User: The target is an Hpt domain-containing protein from Umboniibacter: MAIALEINTSHFKDICCQQADIASSLLSQIRNDLPEISAALNSNNQDEILFAVHRLLGIGRYCGIGQLVVLSQQLESEGMRGTLNHAKLKELKKLSHQLSQWLDESEAWVANNFR

The starting antibody Fv, numbered sequentially along each chain, is: VH: EVQLQQSGPELVQPGASVKISCKTSGYTFTSNTMHWVKQSHGKSLEWIGGINAGNGETSYKQSFKDKATLTVDKSSSTAYMELNSLTSEDSAVYYCATIWGNYWGQGTLVTVSA VL: DILLTQSPAILSVSPGERVSFSCRASQSVDDDLHWFQQRINGSPRLLIEYAQYRFSGIPSRFSGSGSGTDFTLTINSVESEDIADYYCQQDYSDPLTFGSGTKLEIK

Advisor: All structures and binding changes here are computed predictions, unconfirmed by measurement.

User: Light-chain Glu49 hydrogen-bonds to target His97, Tyr53 lies against target Ala2, Lys94, His97 and Gln98, and Arg54's backbone bonds to target Gln101. Does Glu49→Tyr/Tyr53→Gln/Arg54→Asn compromise binding?

Advisor: Yes, severely, in the prediction. No reliable pose emerges, so the swaps cannot be judged individually. The starting design remains the incumbent.

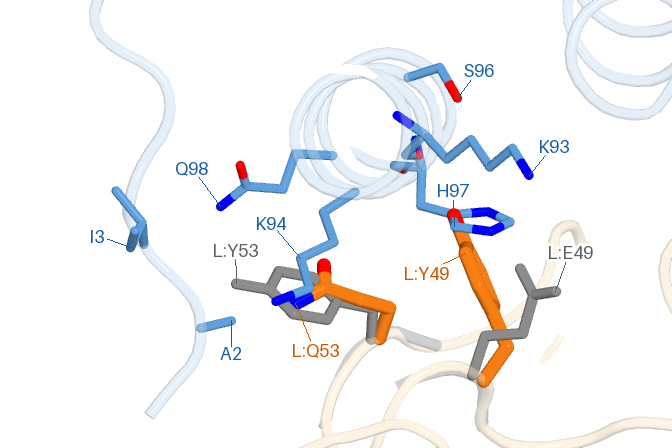
Light-chain Tyr53→Gln/Glu49→Tyr overlaid on the earlier pose near target Lys94, His97 and Gln98, with old side chains gray, new ones orange and target residues blue. Only one of the repeated predictions is pictured each time, with dashes for its possible hydrogen bonds; only those that persist from model to model count as bonds in the text.

User: Heavy-chain Ser31 hydrogen-bonds to target Ser43, Asn44 and Glu48. How would you describe the impact of heavy-chain Ser31→Arg/light-chain Tyr53→Pro?

Advisor: Strongly negative, as predicted, again without a dependable pose. Proline removes the aromatic ring and constrains the loop, though arginine may share the blame.

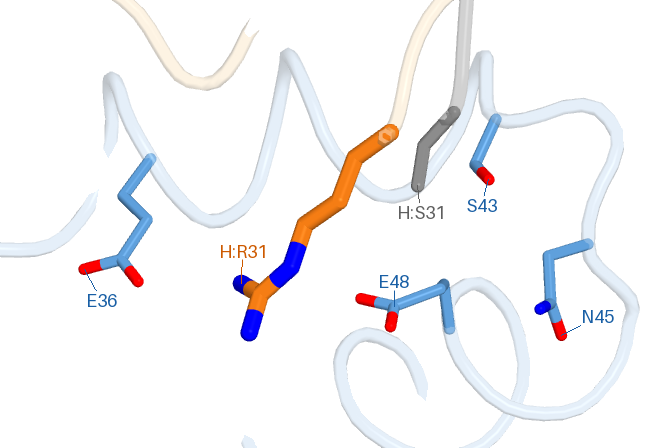
Heavy-chain Ser31→Arg beside target Ser43, Asn45 and Glu48.

User: Heavy-chain Asn32 grazes target Ala39, Asn42 and Asn44, heavy-chain Ile99 has no stable contact, and light-chain Phe55 rests on target His97. Does heavy-chain Asn32→Arg/Ile99→Val/light-chain Phe55→Leu tighten or loosen the modelled complex?

Advisor: It tightens it, and this candidate becomes the incumbent. Arg32 hydrogen-bonds to target Ser43 and forms a salt bridge with Glu48. Leu55 still meets target His97, and Val99 makes no lasting contact. The charge pair is a plausible cause, but is not isolated here.

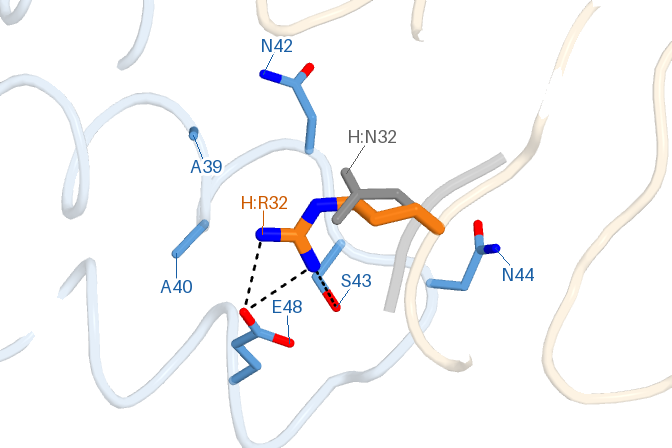
Heavy-chain Asn32→Arg with target Ser43 and Glu48.

User: Heavy-chain Thr33 hydrogen-bonds to target Asn44, while light-chain Tyr92 has no consistent contact. Does heavy-chain Arg32→Ser/Thr33→Asp/light-chain Tyr92→Arg hurt binding?

Advisor: Yes, predicted binding suffers badly. The pose shifts: Ser32 bonds to target Asn44, Asp33 only brushes target His86, and Arg92 stays unengaged. Losing the salt bridge and heavy-chain Ser31's hydrogen bonds probably outweighs the new contacts.

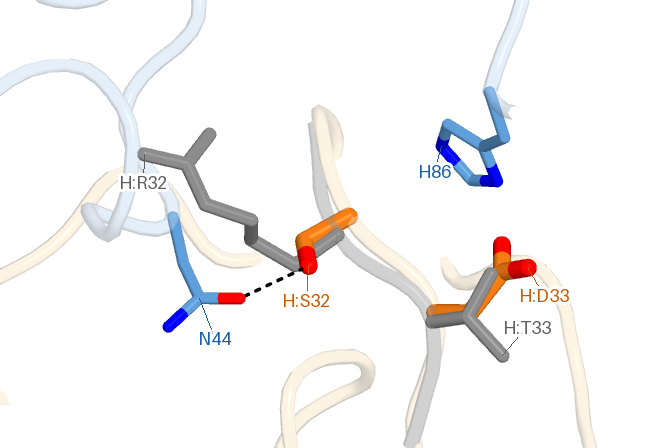
Heavy-chain Arg32→Ser/Thr33→Asp near target Asn44 and His86, with the old binder overlaid on the new pose.

User: Heavy-chain Ser31 uses its backbone to bond to target Ser43 and Asn44, and also reaches Glu48. Does Ser31→His compromise binding relative to the incumbent?

Advisor: No, it is a predicted improvement and is carried forward. His31 keeps the backbone bonds, and both packs against and hydrogen-bonds to target Asn45 and Glu48. A polar ring seems to cover this patch better than a small hydroxyl.

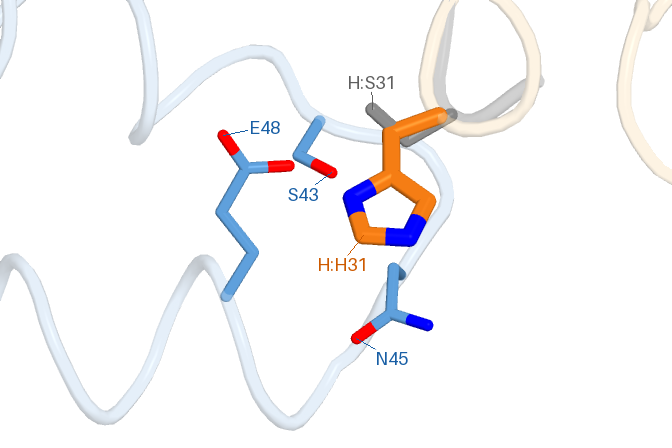
Heavy-chain Ser31→His with target Ser43, Asn45 and Glu48.

User: Light-chain Tyr53, in CDR-L2, spans target Ala2, Lys94, His97 and Gln98. What is the impact of Tyr53→Thr alone?

Advisor: Very negative, the model suggests. Thr53 reaches only target His97, and light-chain Leu55 loses its contact there. Threonine is probably too short to replace the ring's broad surface.

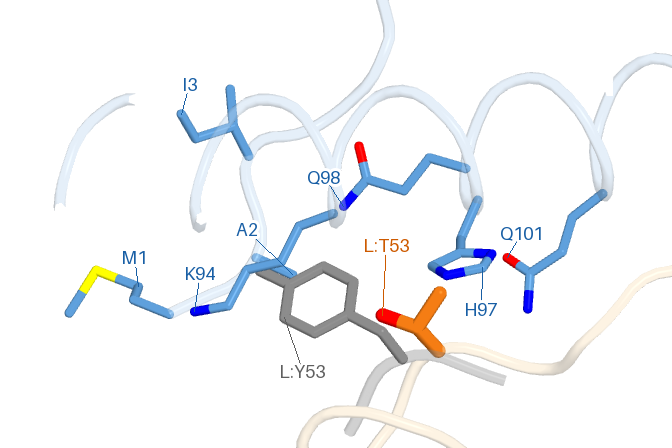
Light-chain Tyr53→Thr near target Ala2, Lys94, His97 and Gln98.

User: In the incumbent, heavy-chain Val99 sits against target Asn42. Does Val99→Ser tighten or loosen the modelled complex?

Advisor: It loosens it greatly. Ser99 merely skims target His86, and heavy-chain His31 stops packing against target Glu48. A branched nonpolar residue may help hold CDR-H3 and its neighbours in position.

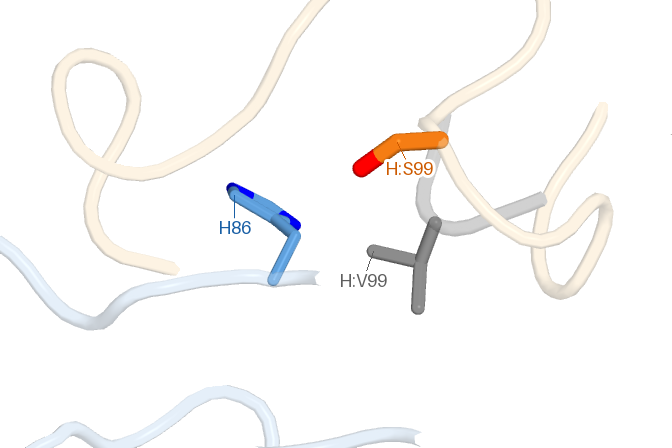
Heavy-chain Val99→Ser near target His86, with the old binder overlaid on the new pose.

User: Heavy-chain Thr28 lacks a stable contact, and light-chain Ser56 hydrogen-bonds to target Ser100. Does heavy-chain Thr28→His/light-chain Ser56→Gly hurt binding?

Advisor: No, predicted binding is essentially unchanged, so the incumbent stays. His28 meets target Glu48. Gly56 gives up the hydrogen bond, while light-chain Gly57's backbone gains one to target Asp104, perhaps an even trade.

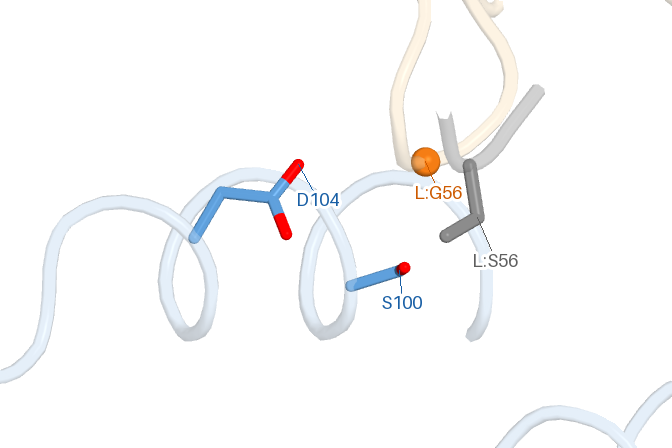
Light-chain Ser56→Gly beside target Ser100 and Asp104.

User: Light-chain Tyr50 lies against target Lys90 and Lys94. Does Tyr50→Asn compromise binding?

Advisor: Yes, the predicted loss is large. Asn50 scarcely reaches target Lys90. Light-chain Arg54 trades its bond to target Gln101 for a salt bridge with Asp104, and Leu55 leaves target His97. The lysines' long hydrocarbon stems probably favor a ring to lie against.

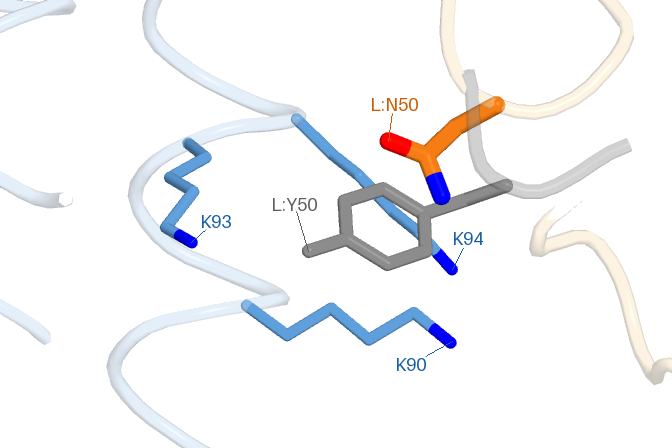
Light-chain Tyr50→Asn with target Lys90, Lys93 and Lys94.

User: Heavy-chain Asn52 grazes target Asn44, and light-chain Glu49 now pairs with target Lys93 as well as His97. How would you describe the impact of heavy-chain Asn52→Arg/light-chain Glu49→Phe/Tyr50→Phe?

Advisor: Strongly negative in the prediction, with no trustworthy pose. Phenylalanine cannot reproduce Glu49's polar bonds, which may matter, but no swap is isolated.

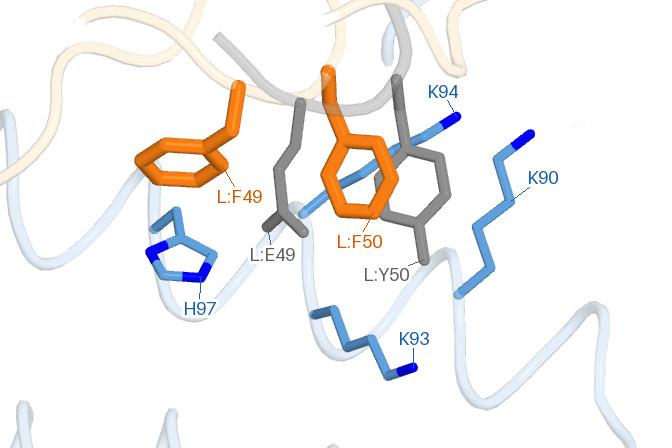
Light-chain Tyr50→Phe/Glu49→Phe near target Lys90, Lys93, Lys94 and His97.

User: Heavy-chain Arg32 engages target Ser43 and Glu48. Does Arg32→Ser by itself tighten or loosen the modelled complex?

Advisor: It loosens it. Ser32 only brushes target Asn44, which supports the idea that arginine's reach and charge contributed to the earlier gain.

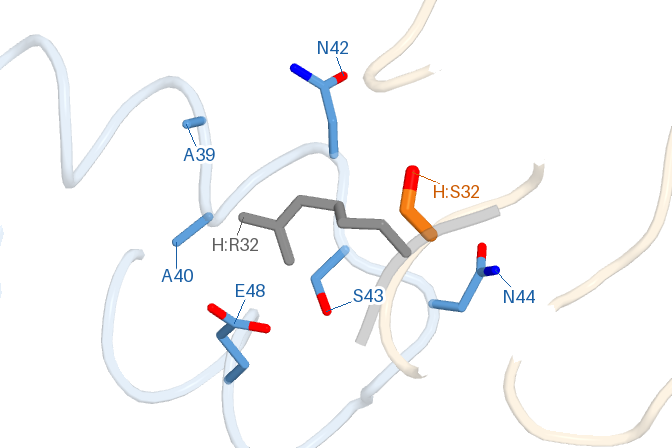
Heavy-chain Arg32→Ser near target Ser43, Asn44 and Glu48.

User: Light-chain Leu55 rests on target His97. Does the reversion Leu55→Phe hurt binding?

Advisor: No, computed binding is about the same, and leucine stays. Phe55 meets the same histidine, and light-chain Glu49 now packs there too. Either nonpolar side chain appears adequate.

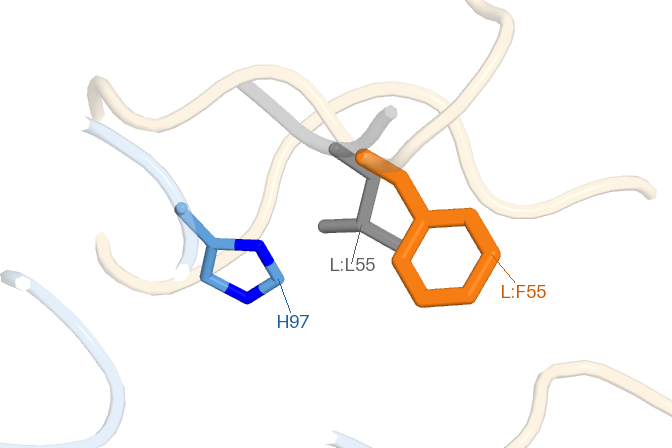
Light-chain Leu55→Phe beside target His97.

User: Light-chain Asp32 forms a salt bridge with target Lys90, as heavy-chain Arg32 does with target Glu48. Does heavy-chain Arg32→Lys/light-chain Asp32→Ser compromise binding?

Advisor: Yes, markedly, in the model. Lys32 keeps its salt bridge but loses the hydrogen bond to target Ser43. Ser32 offers target Lys90 only a hydrogen bond. Either loss could be responsible.

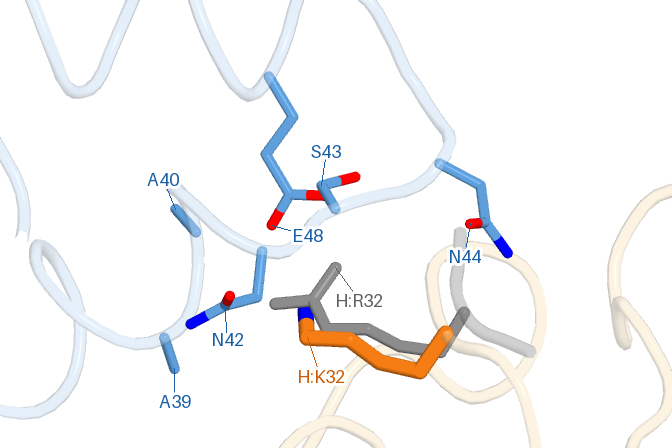
Heavy-chain Arg32→Lys with target Ser43 and Glu48.

User: Light-chain Glu49 engages target Lys93 and His97, and Arg54 packs against and bonds to target Gln101. What is the impact of Glu49→Asn/Arg54→Asn?

Advisor: Negative, the prediction suggests. Asn49 still bonds to target His97 but loses the salt bridge, while Asn54 touches target Gln101 without the backbone bond. Both losses may contribute.

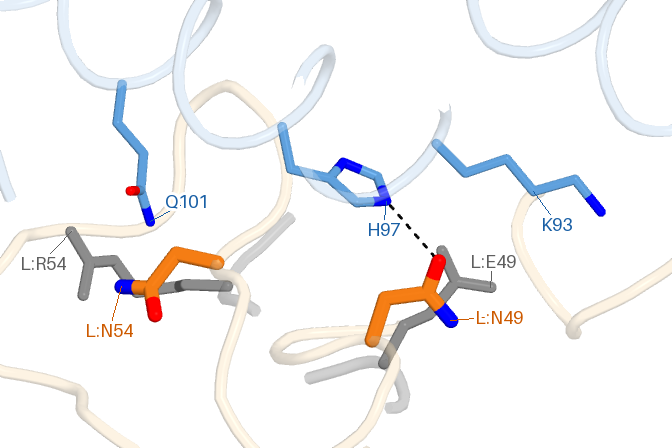
Light-chain Arg54→Asn/Glu49→Asn near target Lys93, His97 and Gln101.

User: Light-chain Asp31 pairs with target Lys90 and Lys94, though it sits near the like-charged Glu91. Does light-chain Asp31→Ser/Asp32→Ser/Arg54→Lys tighten or loosen the modelled complex?

Advisor: It loosens it sharply, leaving no convincing pose. Stripping CDR-L1's acids from the target's lysine patch is a likely cause, although Lys54 cannot be excluded.

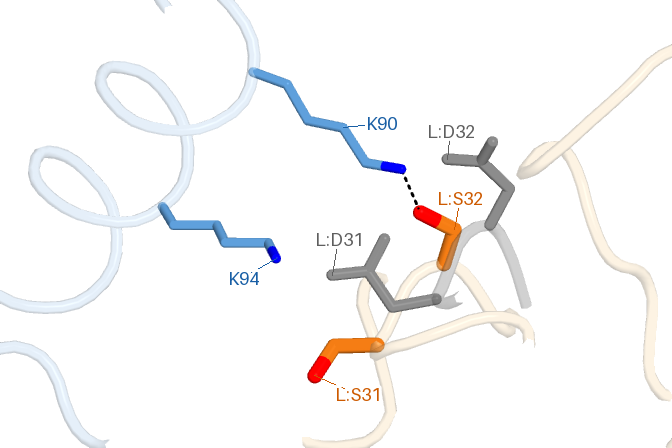
Light-chain Asp31→Ser/Asp32→Ser beside target Lys90 and Lys94.

User: Light-chain Gln52 hydrogen-bonds to the backbone of target Met1 and Ala2. Does heavy-chain Val99→Ile/light-chain Tyr50→Arg/Gln52→Ile hurt binding?

Advisor: Yes, predicted binding falls steeply, and no pose is reliable. Arg50 would put positive charge among the target's lysines, and isoleucine's side chain cannot replace Gln52's bonds. Their separate effects are unknown.

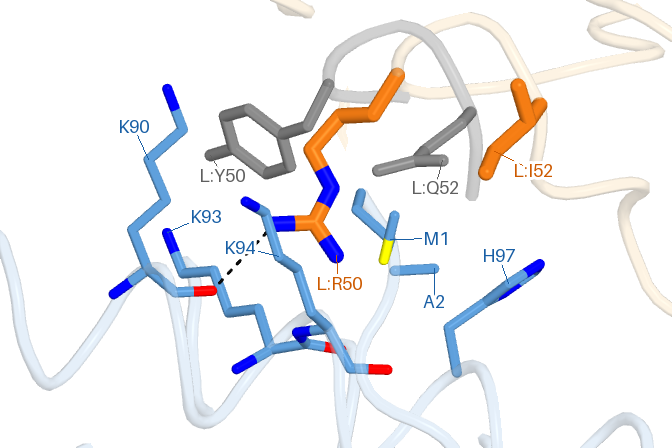
Light-chain Tyr50→Arg/Gln52→Ile near target Met1, Ala2, Lys90 and Lys94.

User: Light-chain Tyr50 still contacts target Lys90 and Lys94, and Ser56 bonds to target Ser100. Does Tyr50→Phe/Ser56→Gly compromise binding?

Advisor: No, it is a predicted improvement and becomes the incumbent. Phe50 lies against target Lys90, Lys93 and Lys94, so the hydroxyl seems dispensable. Gly56 loses its bond as light-chain Gly57 again bonds to target Asp104. Gly56 brought no net gain alongside heavy-chain His28, which hints at Phe50, but neither swap is tested alone.

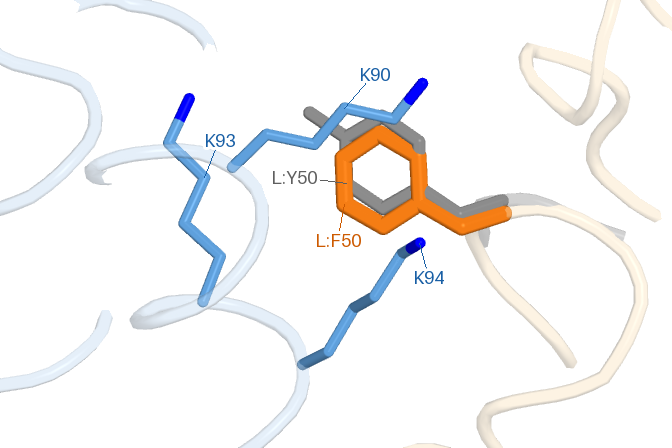
Light-chain Tyr50→Phe with target Lys90, Lys93 and Lys94.

User: Which design is best overall?

Advisor: That last candidate, carrying heavy-chain Ser31→His/Asn32→Arg/Ile99→Val and light-chain Tyr50→Phe/Phe55→Leu/Ser56→Gly. It is predicted to bind far better than the start, with moderate confidence in its interface.

Its sequence is: VH: EVQLQQSGPELVQPGASVKISCKTSGYTFTHRTMHWVKQSHGKSLEWIGGINAGNGETSYKQSFKDKATLTVDKSSSTAYMELNSLTSEDSAVYYCATVWGNYWGQGTLVTVSA VL: DILLTQSPAILSVSPGERVSFSCRASQSVDDDLHWFQQRINGSPRLLIEFAQYRLGGIPSRFSGSGSGTDFTLTINSVESEDIADYYCQQDYSDPLTFGSGTKLEIK

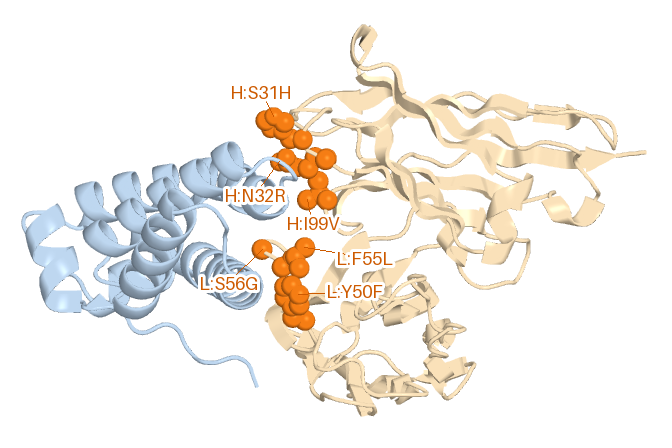
The final complex, with the target pale blue, the binder pale orange and changed side chains as orange spheres.

User: What does this target want from a binder?

Advisor: Around target Asn42 to Glu48, the predictions favor a polar ring at heavy-chain His31, a long positive side chain at Arg32 and a branched nonpolar one at Val99. Heavy-chain Thr33 and Trp100 supply further hydrogen bonds.

Along target Lys90 to Gln101, they favor aromatic rings at light-chain Phe50 and Tyr53, and leucine or phenylalanine at position 55. Light-chain Asp31, Asp32 and Glu49 suit the target's basic residues, and Gln52 and Arg54 add hydrogen bonds, though these positions are only tested in combination.

The predictions argue against shrinking either light-chain ring, putting serine at heavy-chain 32 or 99, or removing the acids that face the target's lysines.